# Tuning a nanobody against an archaeal thioredoxin family protein

The target was a thioredoxin family protein from Candidatus Bathyarchaeota archaeon.

Target sequence: MGVNSEMNVKVEVIGVSPPCQRCKTTEENAKKAAEKLAPEGINVEITKLNVAAQETISKYGVLASPAIAINGVVKIMGKVPDASVIERLIRQSITS

Starting nanobody, numbered sequentially along the chain: QVQLQESGGGVVGPGGSLRLACAFSGRLDSNALVAWFRQTPGEERDFVAAILLSDGDTSYGDFVEGRFTITRDNAKNTVNLQMNFLKPEDTADYYCAAVNQGYDDDSGTYWGQGTQVTVSS

Co-folded model of the target and the binder:
Amino acid sequence: MGVNSEMNVKVEVIGVSPPCQRCKTTEENAKKAAEKLAPEGINVEITKLNVAAQETISKYGVLASPAIAINGVVKIMGKVPDASVIERLIRQSITS
Amino acid sequence: QVQLQESGGGVVGPGGSLRLACAFSGRLDSNALVAWFRQTPGEERDFVAAILLSDGDTSYGDFVEGRFTITRDNAKNTVNLQMNFLKPEDTADYYCAAVNQGYDDDSGTYWGQGTQVTVSS
């Protein structure tokens, strides 16, 4: 049993407001990925951003929703990723 | 595919006004996000203003300070940027960009070629 540092990962789910069905499904899948990763010591903080908001566009530019950013880097846009895809992207963000 | 063309740039004195237009052709959905950005040489691109075509929701970069207004003109198929009280620091190339929302495909971001705004005394 080794001592693992907990890894904190910020996931931003970016979509229109009010959310469309694709945006809702993307958020649900991000939550499923977060739930699967928690027992492994990976703490995922999920926040939502409005694709049209000043802070979103200033940070990421004009994106196609739904989009996923992981630790400040856009990984997916214009697609609804499965939870397993989001899980894999989160793992990749902490092993590079 | 969607093509964007900016117009309306030019040279103006401090305190002056310009009206930029972003004309678009091709398929731009009623839910597209259209935005203006600006760039000066050697600097990163700055967000100026955006409009979500589905409901007319707008947002602006902090430096705008109420001086610019983004609107759409459905009759001319343009998104316009009214710029008032221009300052020398507003000198830049201004670009419009657009992205259709809600697609399950890889359409990407459409960019215009830019229009130069120069504010000089």

All structures were computed rather than measured, and each change in binding reflects how a prediction model rated that variant's interface.

## 1. Positions 99, 101 and 102

Mutating the nanobody's CDR3 valine 99 to phenylalanine, glutamine 101 to methionine and glycine 102 to tyrosine was predicted to diminish binding sharply. The model could not place the variant reliably. Val99 had rested against the target's Val62, Leu63 and Ala64, while Gln101 had hydrogen-bonded to Leu63 and Ser65. Crowding or the loss of those bonds could have been responsible.

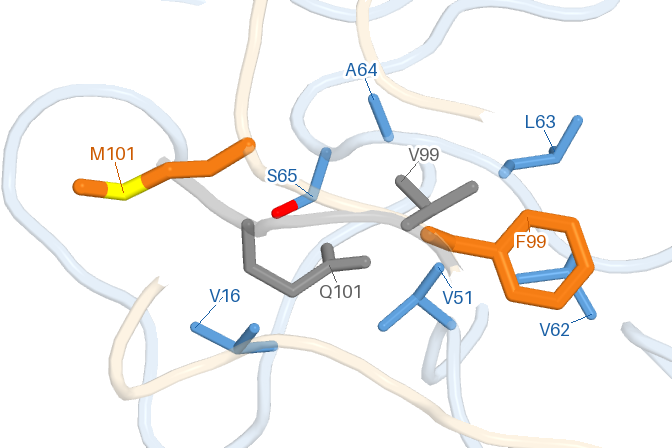
Gln101 to methionine and Val99 to phenylalanine, overlaid on the earlier pose near Val62 through Ser65, with old side chains gray, new ones orange and target residues blue. Each close-up shows one of several predicted models, with close polar atoms joined by dashes; only those that persist from model to model count as bonds in the text.

## 2. Positions 57 and 103

Changing aspartate 57 to glutamate in CDR2 and tyrosine 103 to arginine in CDR3 gave a predicted gain. Asp57 had only grazed the target's Asn50, but the longer glutamate hydrogen-bonded to it. Position 103 lost its backbone bond to the target's Arg22, while neighboring Gly102 gained one to Ser65. Either mutation may have helped, and both entered the baseline.

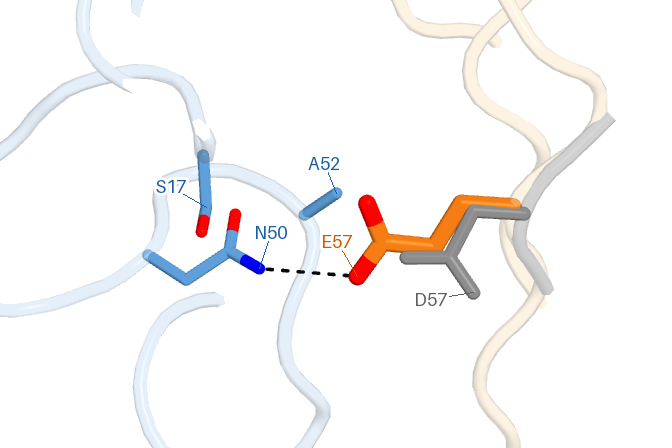
Asp57 to glutamate, beside the target's Ser17, Asn50 and Ala52.

## 3. Positions 33 and 104

With CDR1 leucine 33 mutated to isoleucine and CDR3 aspartate 104 to tyrosine, the variant scored below the baseline. Ile33 still touched the target's Val51, Ala52 and Val62, but Tyr104 gave up a salt bridge to Arg22 and found no lasting partner. Nearby packing also thinned, and neither mutation could be singled out.

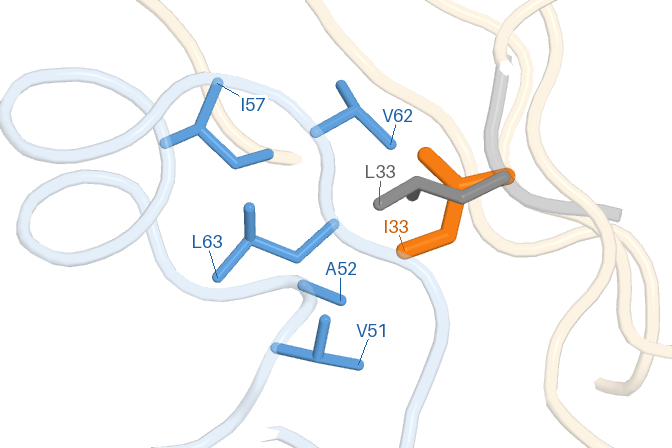
Leu33 to isoleucine, among the target's Val51, Ala52, Ile57 and Val62.

## 4. Position 99

Trimming CDR3 valine 99 to alanine was predicted to boost binding. The smaller residue let go of the target's Val62 and Leu63, keeping only Ala64. In exchange, the nanobody's Gln101 reached Val16, Ser107 met Gly78, and Thr109 hydrogen-bonded to the Val62 backbone. Less bulk probably let the loop settle closer, and Ala99 joined the baseline.

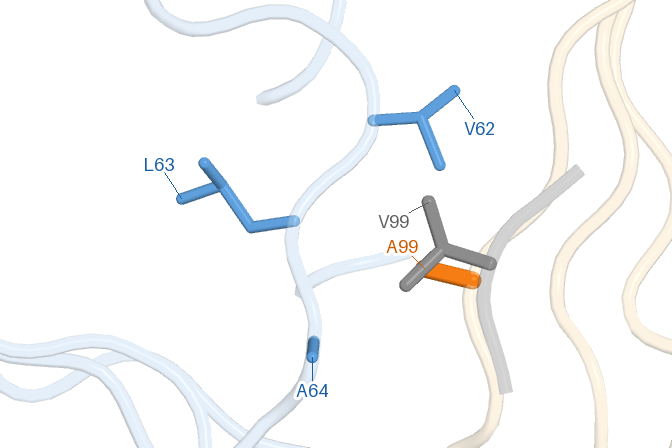
Val99 to alanine, facing the target's Val62, Leu63 and Ala64.

## 5. Positions 57 and 109

Replacing glutamate 57 with valine and CDR3 threonine 109 with methionine brought a large predicted loss. Val57 could not bond to the target's Asn50, and Met109 lay against Val62 without threonine's hydrogen bond. Both mutations traded a polar anchor for a hydrophobic group, which likely explained the cost.

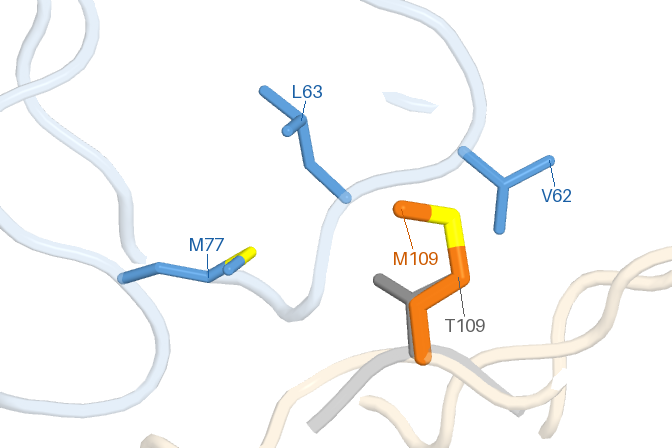
Thr109 to methionine, near the target's Val62, Leu63 and Met77.

## 6. Position 108

Mutating CDR3 glycine 108 to arginine left predicted binding essentially unchanged. Glycine had skimmed the target's Ala64 and Met77, and arginine made no persistent contact, suggesting that its long side chain had room to point away. The baseline kept glycine.

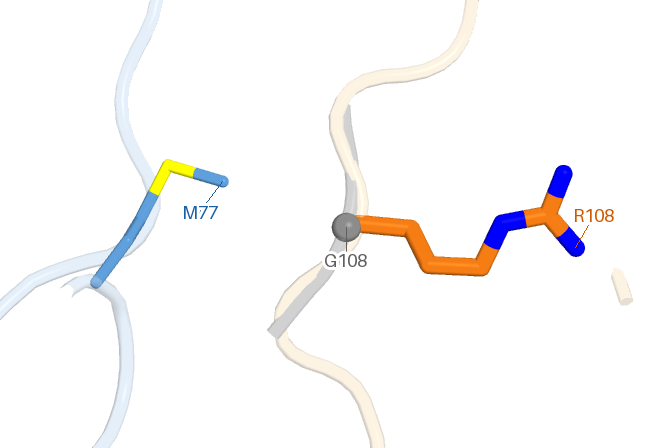
Gly108 to arginine, near the target's Met77.

## 7. Position 33

On its own, leucine 33 to isoleucine made the nanobody much less likely to bind, by the model. In this baseline, Leu33 touched the target's Val51, Ala52, Ile57 and Val62, whereas isoleucine missed Ile57. The two are equally large, but isoleucine branches closer to the backbone and probably fitted this hydrophobic patch less well.

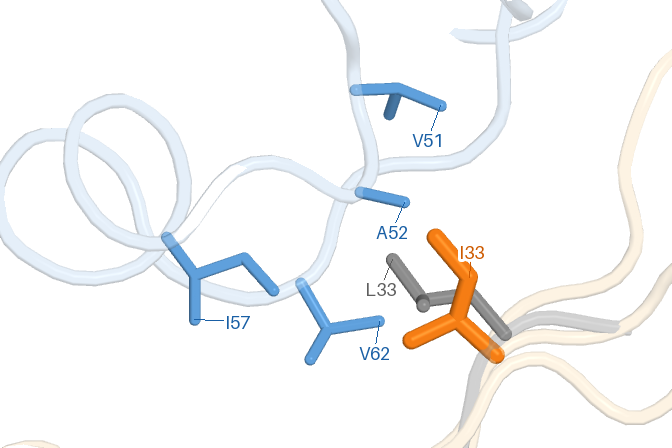
Leu33 to isoleucine, with the target's Val51, Ala52, Ile57 and Val62.

## 8. Positions 107 and 109

Changing serine 107 to proline and threonine 109 to valine, both in CDR3, scored about level with the baseline. Pro107 sat against the target's Gly78 as serine had. Val109 lost the hydrogen bond to Val62 but still packed there and also reached Met77, perhaps compensating. Neither mutation was adopted.

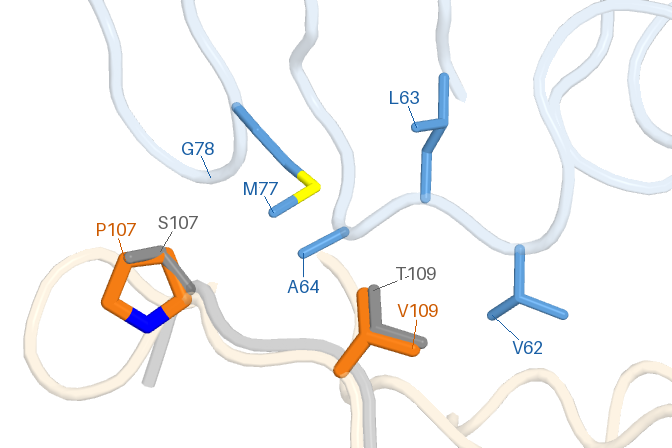
Thr109 to valine and Ser107 to proline, near the target's Val62, Met77 and Gly78.

## 9. Positions 98, 104 and 109

The CDR3 combination of alanine 98 to glutamine, aspartate 104 to leucine and threonine 109 to serine was predicted to bind far worse. The nanobody shifted on the target. Leu104 met Met77 instead of forming the Arg22 salt bridge, and neither Gln98 nor Ser109 held on to Val62. Hydroxyl-bearing serine thus failed to stand in for threonine, though the shift obscured each mutation's share.

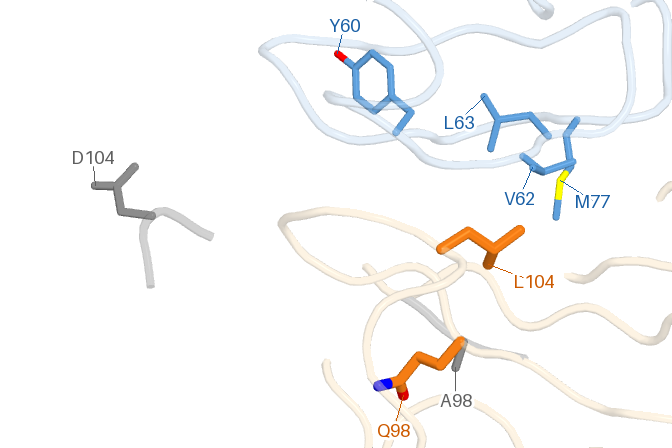
Asp104 to leucine and Ala98 to glutamine, with the old nanobody overlaid on the new pose near the target's Val62 and Met77.

## 10. Positions 99, 101 and 104

Mutating alanine 99 to methionine, glutamine 101 to isoleucine and aspartate 104 to glutamate scored far below the baseline. No dependable pose emerged. As in variant 1, position 99 grew and position 101 lost the amide that bonded to the target's Leu63 and Ser65. These seemed likelier causes than Glu104, which kept its charge.

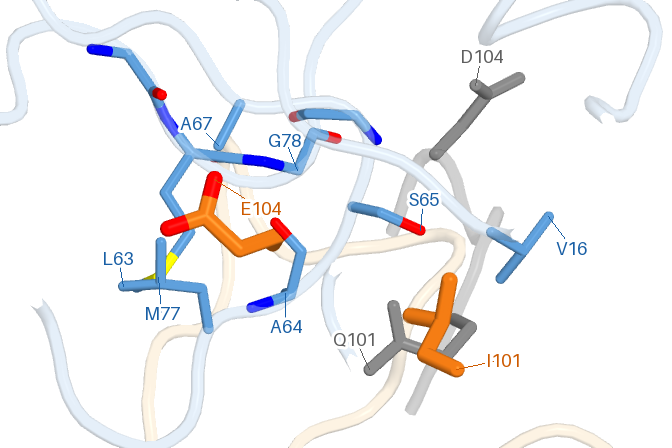
Gln101 to isoleucine and Asp104 to glutamate, overlaid on the earlier pose near the target's Val16, Leu63, Ser65 and Met77.

## 11. Positions 57, 99 and 103

Glutamate 57 to serine, alanine 99 to valine and arginine 103 to tyrosine together produced a steep predicted loss. Ser57 fell short of the target's Asn50. Val99 regained Val62 and Leu63, but the nanobody's Ser107 and Thr109 lost their packing, consistent with valine propping the loop away. Position 103 stayed marginal.

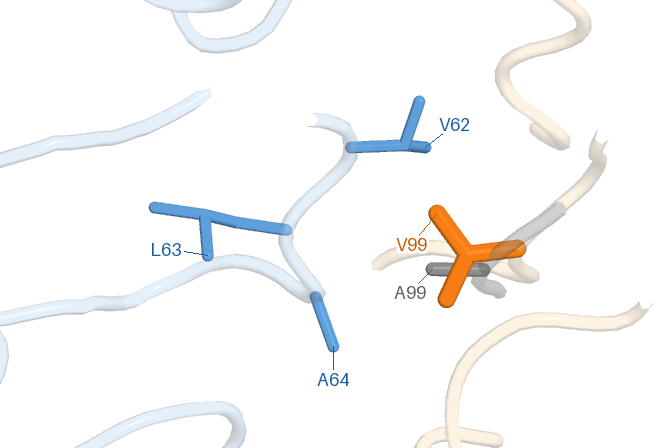
Ala99 to valine, against the target's Val62, Leu63 and Ala64.

## 12. Positions 33, 52 and 103

With leucine 33 changed to isoleucine, CDR2 leucine 52 to alanine and arginine 103 to methionine, the nanobody was far less likely to bind, by the model. Its placement was too uncertain to read contacts. Ile33 had already been costly alone, and shortening Leu52 may also have removed packing against the target's Ala52.

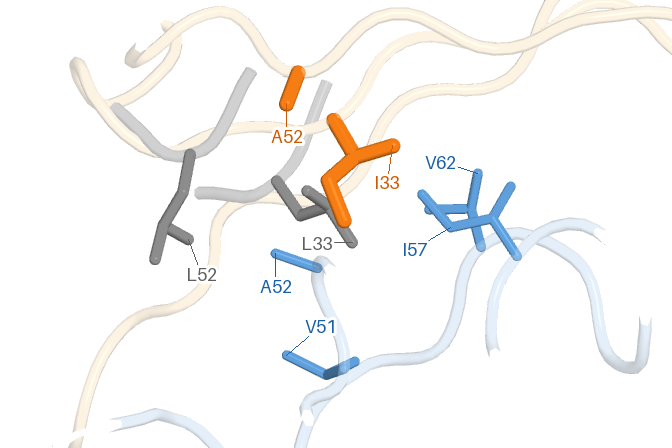
Leu33 to isoleucine and Leu52 to alanine, near the target's Val51, Ala52, Ile57 and Val62.

## 13. Positions 103, 107 and 108

Mutating arginine 103 to tyrosine, serine 107 to proline and glycine 108 to arginine was predicted to improve binding. Where serine had touched only the target's Gly78, Pro107 spread across Met77, Gly78 and Lys79. Tyr103 and Arg108 made only glancing contact, and the nanobody lost both Asp104's salt bridge and Gly102's bond to Ser65.

Proline's rigid ring may have seated the loop, but Pro107 and Arg108 had each appeared in neutral variants, so the credit belonged to the combination. All three entered the baseline.

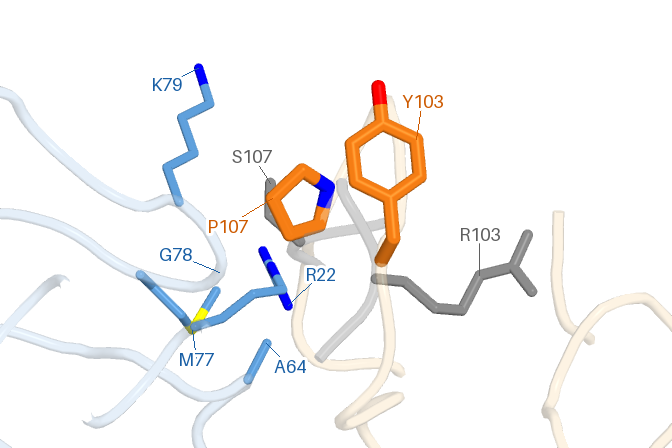
Ser107 to proline and Arg103 to tyrosine, with the target's Arg22, Met77, Gly78 and Lys79.

## 14. Position 50

Enlarging CDR2 alanine 50 to leucine was predicted to diminish binding greatly. Alanine had just brushed the target's Ile57, whereas leucine pressed on both Ala52 and Ile57. However, the nanobody's Glu57 lost its bond to Asn50, and Ser59 lost its hold on Ala52 and Gln54. The extra bulk apparently wedged CDR2 away from its partners.

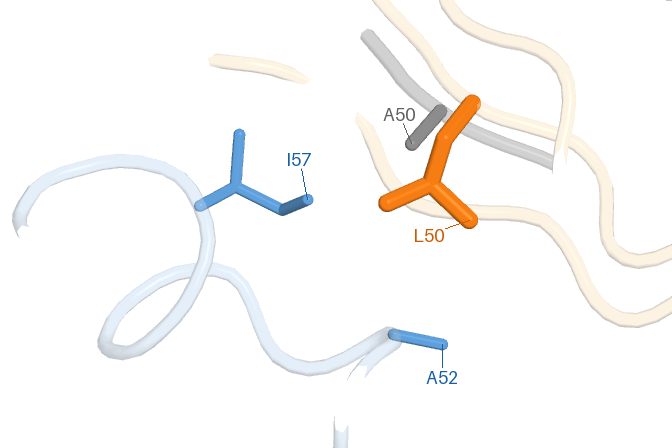
Ala50 to leucine, beside the target's Ala52 and Ile57.

## 15. Position 102

Changing CDR3 glycine 102 to glutamate scored below the baseline. Glycine had hardly met the target's Arg22, while Glu102 packed against Val16 and Cys20 and hydrogen-bonded to Arg22 and Ser65. These added contacts did not explain the loss. Burying a charge or sacrificing glycine's flexibility might have.

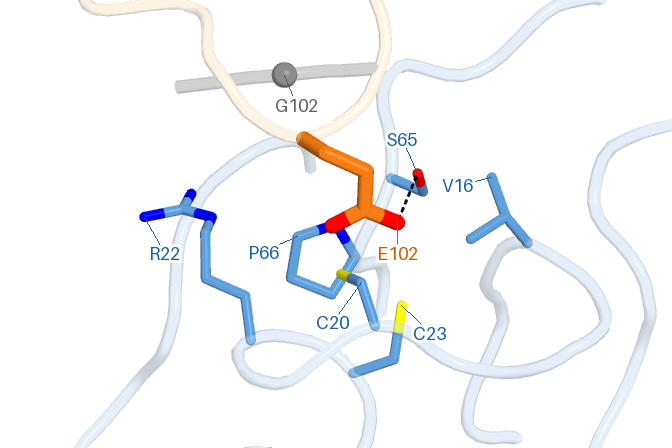
Gly102 to glutamate, among the target's Val16, Cys20, Arg22 and Ser65.

## 16. Positions 59, 100 and 103

Serine 59 to glutamine in CDR2, with asparagine 100 to glycine and tyrosine 103 to tryptophan in CDR3, was predicted to bind much worse. Gln59 lost serine's bond to the target's Ala52 backbone, while Gly100 and Trp103 offered little contact. The nanobody moved, gaining CDR1 backbone bonds to Leu63 and Ser65 but losing those from Glu57 to Asn50 and framework Asp62 to Gln54. The trade was apparently a poor one.

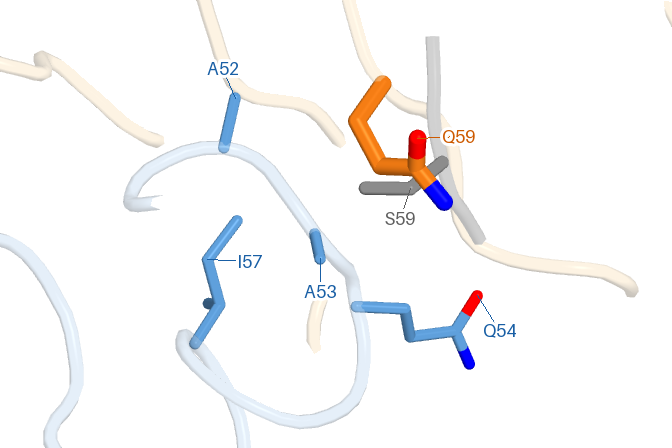
Ser59 to glutamine, near the target's Ala52, Ala53, Gln54 and Ile57.

## The resulting design and the target's preferences

Variant 13 was the overall best, with a confidently modelled interface and a large predicted gain over the start. It carried Glu57, Ala99, Pro107 and Arg108, with position 103 back at its original tyrosine.

Final sequence: QVQLQESGGGVVGPGGSLRLACAFSGRLDSNALVAWFRQTPGEERDFVAAILLSDGETSYGDFVEGRFTITRDNAKNTVNLQMNFLKPEDTADYYCAAANQGYDDDPRTYWGQGTQVTVSS

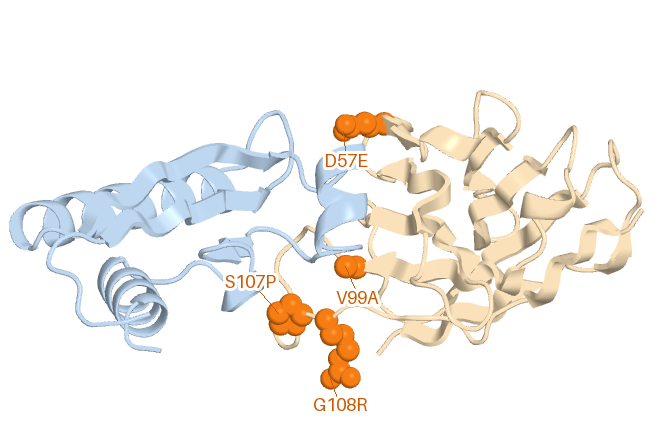
The final complex, with the target pale blue, the nanobody pale orange and side chains that differ from the start as orange spheres.

The predictions favored hydrophobic cover for the target's Val51, Ala52, Ile57 and Val62, supplied by the nanobody's Leu33 and framework Phe37 and Phe47. Around that core, they favored polar side chains of suitable reach: Glu57 for Asn50, Ser59 for the Ala52 backbone, and Gln101 for Leu63 and Ser65. Thr109 bonded to the target's Val62, though valine was tolerated there alongside Pro107. That proline covered Met77 through Lys79, while positions 103 and 108 contributed little direct contact, and the salt bridge to Arg22 was dispensable in the best design.

The model preferred small residues at nanobody positions 50, 99 and 102. It disfavored isoleucine at 33, combinations that removed the polar anchors at 57, 59 or 101, and added bulk that won local contacts at the expense of its neighbors.